Scientist: The target is the Vibrio UPF0102 protein VEZ01S_38_00600: MSLLNKLAIGHKYEAKAQRYLAKQGLDFIEKNFHAKCGEIDLIMKDKQEFVFVEVKYRKQQHYGSGVDAVSHSKQLKIKKTAMLWMMKNNLSPSHTYFRFDVISLSSDPEKVEWIQNAIVEG

The starting minibinder is: GYEKLIERLRERFPPEVVEFFIKRFPDLKKVSRFKVLFTMAEFILSKGYPPEVLEEFIEIFDSQ

Predicted starting complex, target first:
């Protein structure tokens, strides 16, 4: 409905994603990293690997399309923003293990779709 | 196009950054945008420049 309701829903699903991934054994690093070039919803660590996570909320049912919902343009924005984040943390891209995941959530807490390496380097 | 991009880079960046870009990427149609980003991030970091230099590069590169 309103812009404020959409923002509140987004924060709710980002928090759910963080909790889900923490239960899967990932460590929380940061959320809602913003730069001029884009945004990263969630940054986690899976052992030695930094995980840049795009959080998707599906209000309507749409089977098997979570990965397909991230456009090439959005994928590039996530990649740019991740490179900037690594530099701000003094992490060399060539000497840092990292990946890009997508997690898709709905109102049903039992229907979590977590796709590891969903955004491949081109 | 490419010539205009180089002109904009020369206006904002140290010569060593621009020369590296020109030498490494003489034809942007042969490389992915991510490859350019990755390579420039690594170079800028290796030279000790602050992250703002990469952010500015991205801004200019995206505007082309």
């Amino acid at each position: 409905m309103s812009l404020l309701n959409k923002l509140a829903i987004g924060h709710k699903y980002e928090a759910k994603a963080q909790r889900y991934l923490a239960k899967q054994g990932l460590d929380f690093i940061e959320k809602n990293f913003h730069a001029k070039c884009g945004e990263i919803d969630l940054i986690m660590k899976d052992k030695q690997e930094f995980v840049f996570v795009e959080v998707k909320y599906r209000k309507q049912q749409h089977y098997g399309s979570g990965v397909d919902a991230v456009s090439h343009s959005k994928q590039l924005k996530i990649k740019k923003t991740a490179m900037l984040w690594m530099m701000k943390n003094n992490l060399s891209p060539s000497h840092t293990y990292f990946r890009f995941d997508v997690i898709s959530l709905s109102s049903d807490p039992e229907k979590v779709e977590w796709i590891q390496n969903a955004i491949v380097e081109g | 196009g490419y010539e205009k991009l180089i002109e904009r880079l020369r206006e904002r960046f140290p010569p060593e950054v621009v020369e590296f870009f020109i030498k490494r990427f003489p034809d942007l149609k042969k490389v992915s945008r991510f490859k350019v980003l990755f390579t420039m991030a690594e170079f800028i970091l290796s030279k000790g420049y602050p992250p703002e230099v990469l952010e500015e590069f991205i801004e200019i590169f995206d505007s082309q």

Colleague: Every structure and binding effect we discuss is predicted by computation, not measured.

Scientist: Would you expect changing the binder's glutamate 59 to threonine to destabilise the complex?

Colleague: No, predicted stability stays about the same. On helix 4, Glu59 only grazes target Lys36 and threonine makes no lasting contact, so little seems at stake. The starting design remains the incumbent, the base for each edit.

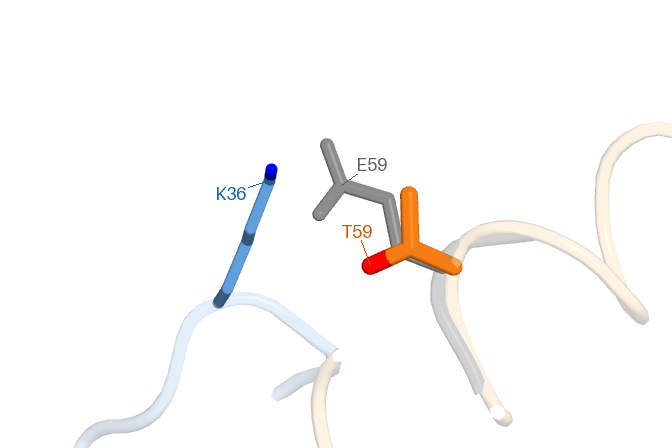
Glutamate 59 to threonine near target Lys36, with the old side chain gray, the new one orange and the target blue. Dashes in these pictures mark polar contacts in a single prediction; the discussion ignores those that don't recur across predictions.

Scientist: Does leucine 54 to tyrosine improve recognition of the target?

Colleague: Yes, predicted recognition improves, and this mutant becomes the incumbent. The larger helix 4 side chain keeps target Met83 and Met87 and reaches Leu84. Binder Leu37 and Asp62 lose some packing, though, so the contacts leave the cause uncertain.

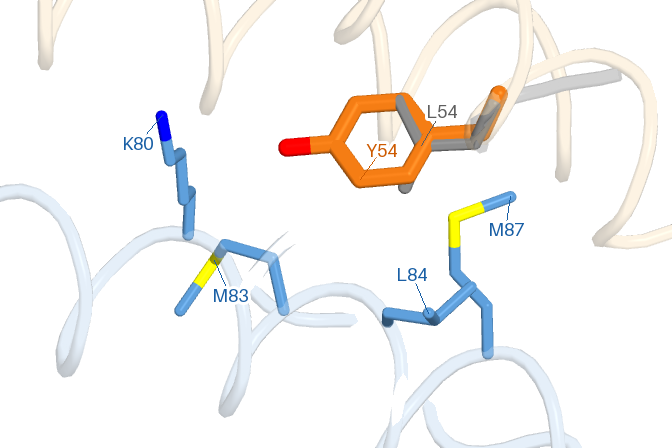
Leucine 54 to tyrosine, with target Lys80, Met83, Leu84 and Met87.

Scientist: Is the glutamate 42 to phenylalanine mutant worth synthesizing for tighter binding?

Colleague: No, it is predicted to bind far worse. Glu42, on helix 3, hydrogen-bonds to target Ser92 and Ser94, including the latter's backbone. Phenylalanine cannot make those bonds, which may be why the mutant has no reliable placement on the target.

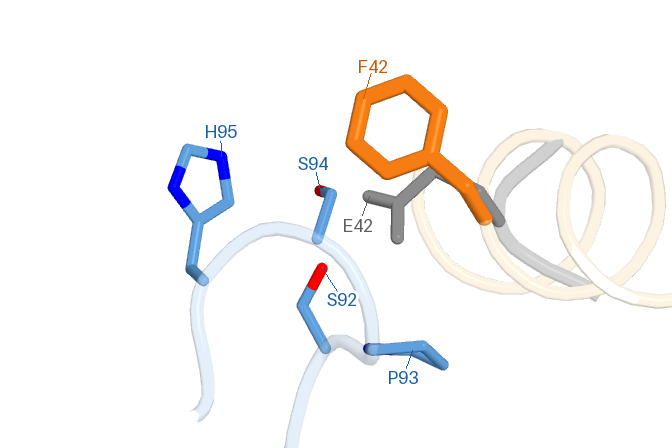
Glutamate 42 to phenylalanine, with target Ser92, Pro93, Ser94 and His95.

Scientist: Would leucine 9 to methionine destabilise the complex?

Colleague: No, modelled stability is essentially unchanged. Neither side chain engages the target from this helix 1 position, and Leu9 stays.

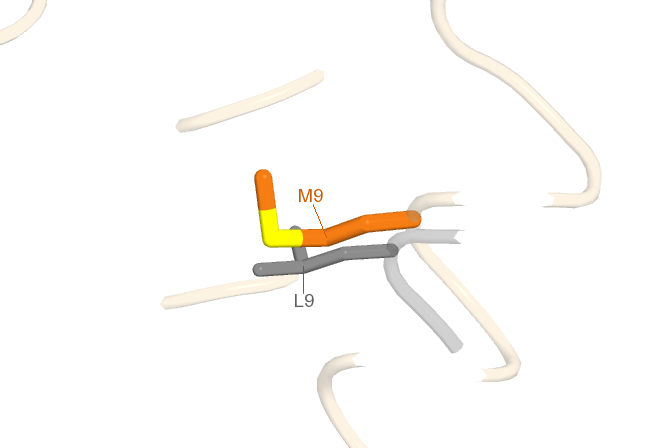
Leucine 9 to methionine, with no target residue close enough to draw.

Scientist: Does lysine 35 to arginine confer better recognition?

Colleague: No, predicted recognition is unaffected, so Lys35 stays. On helix 3, lysine has no steady partner, while arginine forms a salt bridge with target Glu121. That pairing may only repay the cost of displacing water from the charges.

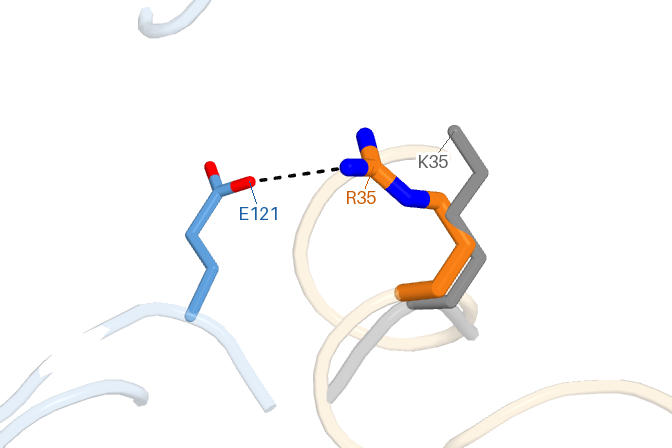
Lysine 35 to arginine beside target Glu121.

Scientist: If I want tighter binding, is tyrosine 54 to methionine worth making?

Colleague: Probably not; computed binding looks unchanged, and Tyr54 stays. Methionine keeps target Met87 but gives up Met83 and Leu84. Binder Ala41 gains packing while Arg33 and Phe34 lose some. The contacts don't readily explain the tie.

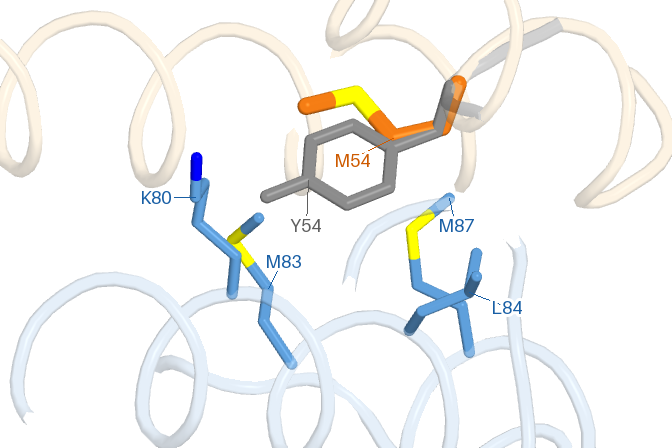
Tyrosine 54 to methionine, with target Lys80, Met83, Leu84 and Met87.

Scientist: Would you expect glutamate 42 to lysine to destabilise the complex?

Colleague: Yes, the predicted loss is large. Lysine rests against target Ser94, but the hydrogen bonds to both serines vanish, and binder Phe38 and Ile44 lose contacts. This target loop seems to need a hydrogen-bond acceptor, whereas lysine's side chain donates.

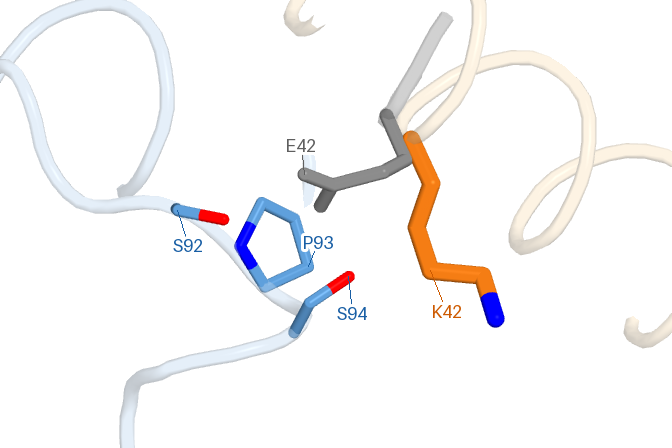
Glutamate 42 to lysine, with target Ser92, Pro93 and Ser94.

Scientist: Does glutamate 55 to aspartate improve recognition?

Colleague: No, predicted recognition worsens sharply. This helix 4 residue keeps its charge and its contact with target Leu84, but loses its hydrogen bond to the backbone of target Lys36. Aspartate, one carbon shorter, probably cannot reach.

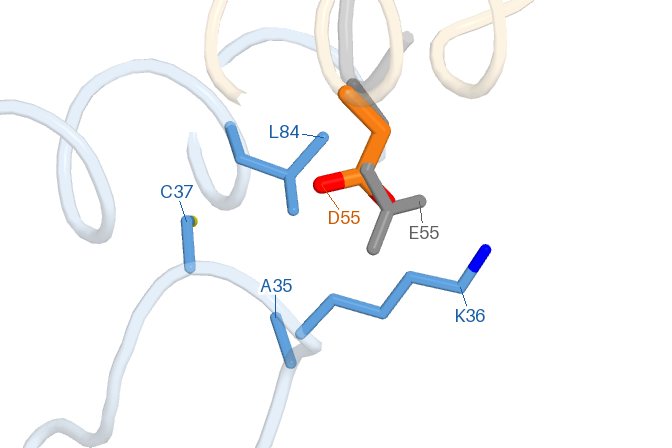
Glutamate 55 to aspartate, with target Ala35, Lys36, Cys37 and Leu84.

Scientist: Is isoleucine 58 to valine worth synthesizing?

Colleague: Yes, it is predicted to bind far better and becomes the incumbent. On helix 4, valine lets go of target Cys37 but keeps Lys80, whose backbone now accepts a hydrogen bond from binder Tyr54. A smaller side chain may let the helix settle closer.

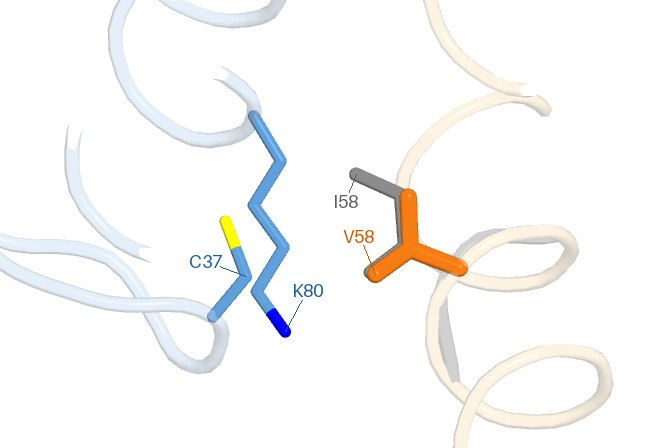
Isoleucine 58 to valine, with target Cys37 and Lys80.

Scientist: Should I expect lysine 4 to arginine to destabilise the complex?

Colleague: No, computed stability holds level. Neither residue makes a persistent target contact from helix 1, and Lys4 stays.

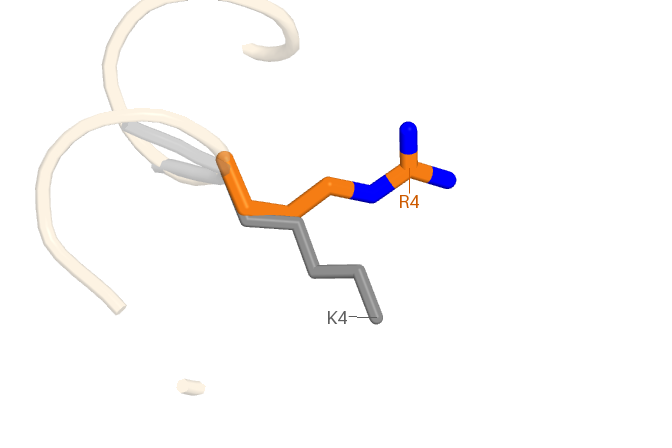
Lysine 4 to arginine, with no target residue near enough to show.

Scientist: Does tyrosine 54 to phenylalanine give better recognition?

Colleague: No, it is predicted to be much worse. The ring still lies against target Met83, Leu84 and Met87, but without the hydroxyl it cannot bond to the Lys80 backbone. That bond appears important in this incumbent. Binder Phe38 also loses target Phe98, and new contacts from binder Glu55 to target Lys36 don't compensate.

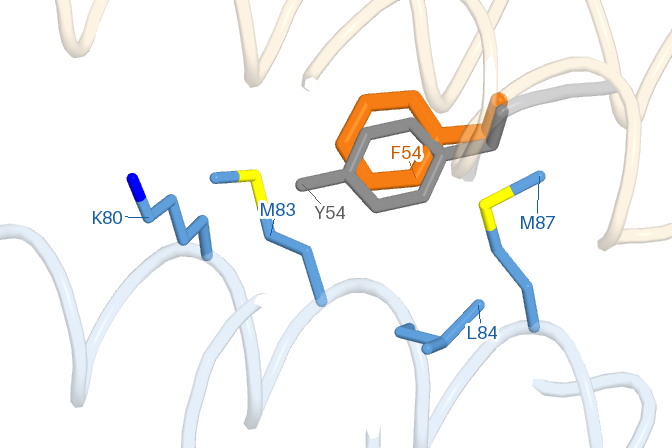
Tyrosine 54 to phenylalanine, with target Lys80, Met83, Leu84 and Met87.

Scientist: Is leucine 45 to proline worth making for tighter binding?

Colleague: No, expected binding is far weaker. The residue trades target Ser92 for Met87, and neighbouring binder contacts rearrange. Proline lacks the backbone hydrogen a helix uses, so it may distort helix 3.

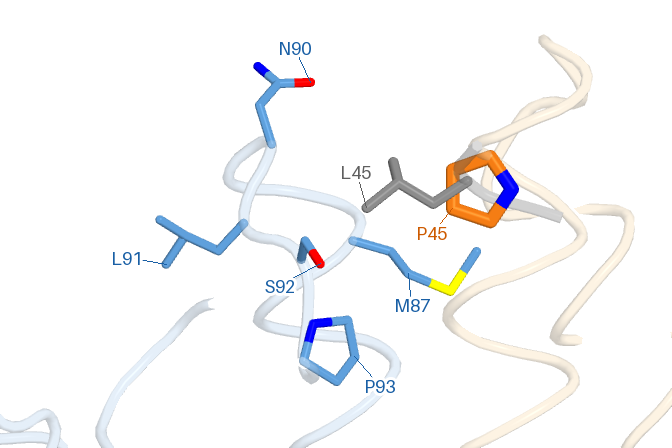
Leucine 45 to proline, with target Met87, Asn90, Leu91, Ser92 and Pro93.

Scientist: Would valine 58 to leucine destabilise the complex?

Colleague: Yes, it is predicted to be much less stable. Leucine touches target Cys37 as well as Lys80, as isoleucine does, and binder Tyr54 loses its backbone bond. Extra bulk here seems to obstruct a more valuable interaction.

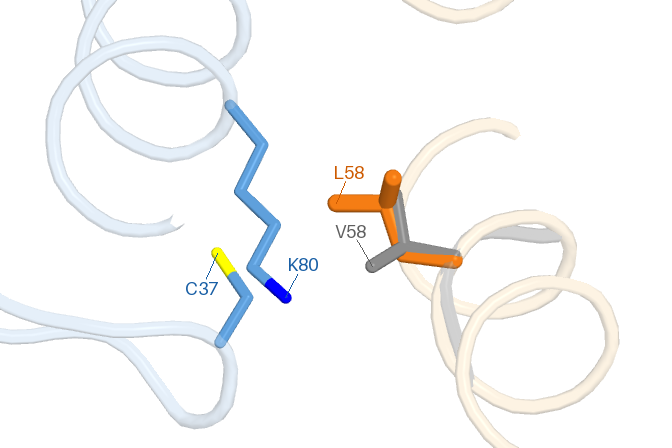
Valine 58 to leucine, with target Cys37 and Lys80.

Scientist: Does phenylalanine 38 to tyrosine improve recognition?

Colleague: No, modelled recognition is about the same, so Phe38 stays. Both rings reach from helix 3 to target Met83, Pro93 and Phe98. Tyrosine adds hydrogen bonds to the target backbone at Pro93 and Ser94, perhaps merely replacing bonds to water.

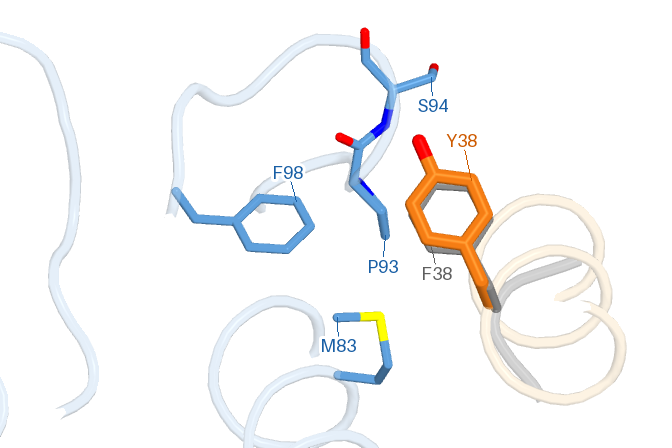
Phenylalanine 38 to tyrosine, with target Met83, Pro93, Ser94 and Phe98.

Scientist: Is the glutamate 42 to tryptophan mutant worth synthesizing?

Colleague: No, predicted binding is far worse, and no trustworthy arrangement of the complex emerges. The bulky ring presumably cannot replace glutamate's bonds to target Ser92 and Ser94.

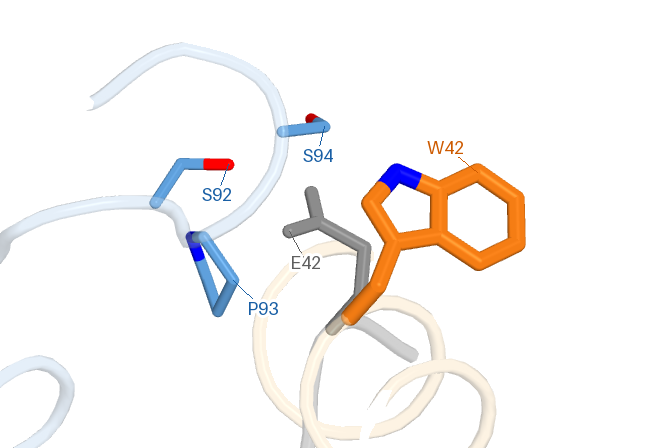
Glutamate 42 to tryptophan, with target Ser92, Pro93 and Ser94.

Scientist: Would you expect phenylalanine 34 to arginine to destabilise the complex?

Colleague: Yes, severely in the prediction, which leaves the binder's position uncertain. Phe34, on helix 3, nestles against target Lys79, Met83 and Glu121. Arginine removes the ring and may bring an unwelcome positive charge near that lysine.

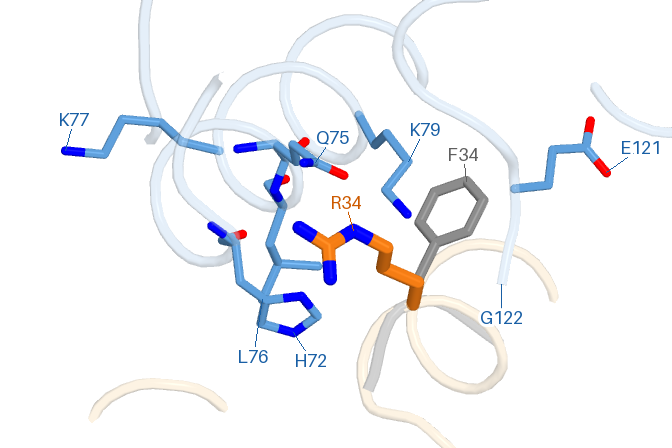
Phenylalanine 34 to arginine, overlaid on the earlier design's pose, with target residues including Leu76, Lys79 and Glu121.

Scientist: Does phenylalanine 34 to tryptophan confer improved recognition?

Colleague: No, predicted recognition worsens. Tryptophan keeps the same partners and adds a hydrogen bond to target Glu121, so the contacts don't explain the decline.

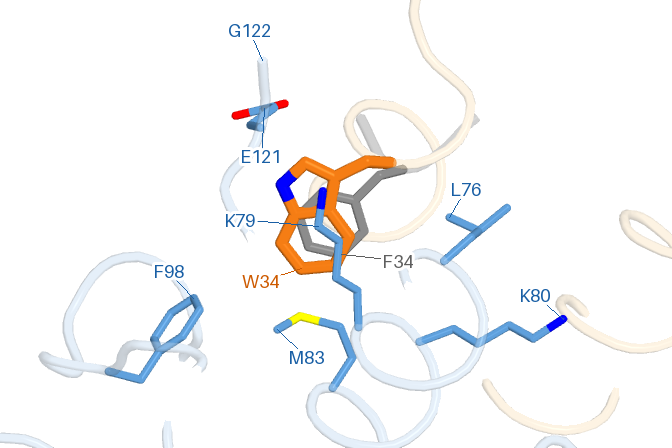
Phenylalanine 34 to tryptophan, with target residues including Lys79, Met83, Phe98 and Glu121.

Scientist: For tighter binding, is proline 51 to valine worth making?

Colleague: No, computed binding is much weaker. Both residues meet target Met87 and Lys88, but binder Tyr54 and Val58 lose their hold on target Lys80 while binder Asp62 gains packing there. Proline may help set the angle of helix 4.

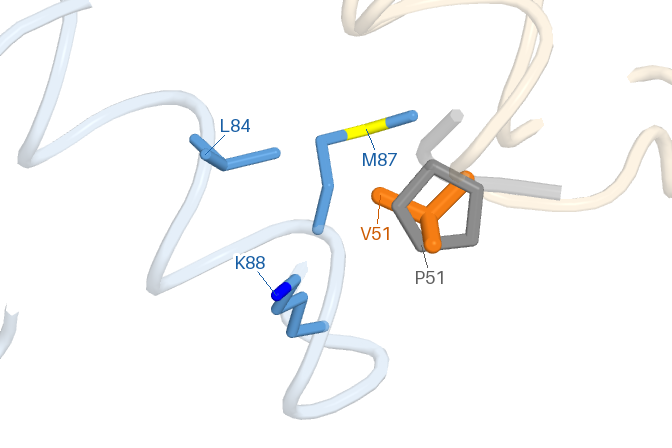
Proline 51 to valine, with target Leu84, Met87 and Lys88.

Scientist: Would leucine 37 to tyrosine destabilise the complex?

Colleague: No, it is predicted to stabilise it, making this mutant the incumbent. Either residue leans on target Lys80, but along helix 3, binder Phe34, Ala41 and Glu42 gain contacts with target Phe98, Met83 and Pro93 respectively. The benefit may come from a better-seated helix.

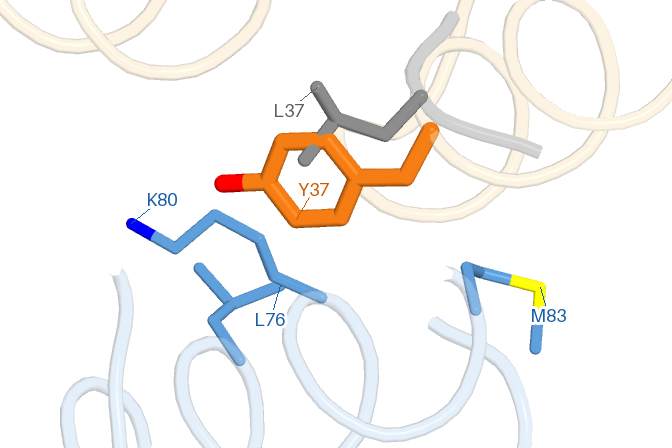
Leucine 37 to tyrosine, with target Leu76, Lys80 and Met83.

Scientist: Which design comes out best overall?

Colleague: The one combining leucine 37 to tyrosine, leucine 54 to tyrosine and isoleucine 58 to valine. It is predicted to bind far better than the start, with a confidently modelled interface.

Its sequence is: GYEKLIERLRERFPPEVVEFFIKRFPDLKKVSRFKVYFTMAEFILSKGYPPEVYEEFVEIFDSQ

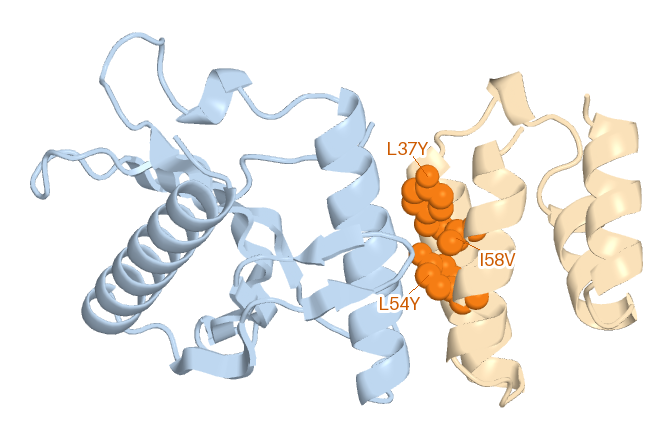
The whole final complex, with the target pale blue, the binder pale orange and the side chains that differ from the start as orange spheres.

Scientist: So what does this target want from a binder?

Colleague: The predictions favor binder helices 3 and 4 covering target Lys80, Met83, Leu84 and Met87 with mostly nonpolar side chains. On the binder, that means phenylalanine at 34, tyrosine at 37, either ring at 38, leucine at 45 and proline at 51, supported by Ala41 and Ile44. A small valine at 58 appears to let Tyr54 bond to the target backbone.

They also favor glutamate at binder position 42 for target Ser92 and Ser94, and at 55 for its reach to the target Lys36 backbone. The conservative helix 1 edits and extra polar contacts from 35 or 38 bring no predicted gain. The changes to avoid in the binder are rings or lysine at 42, a shorter acid at 55, more bulk at 58, arginine or tryptophan at 34, proline at 45, valine at 51, and removing the Tyr54 hydroxyl once Val58 is present.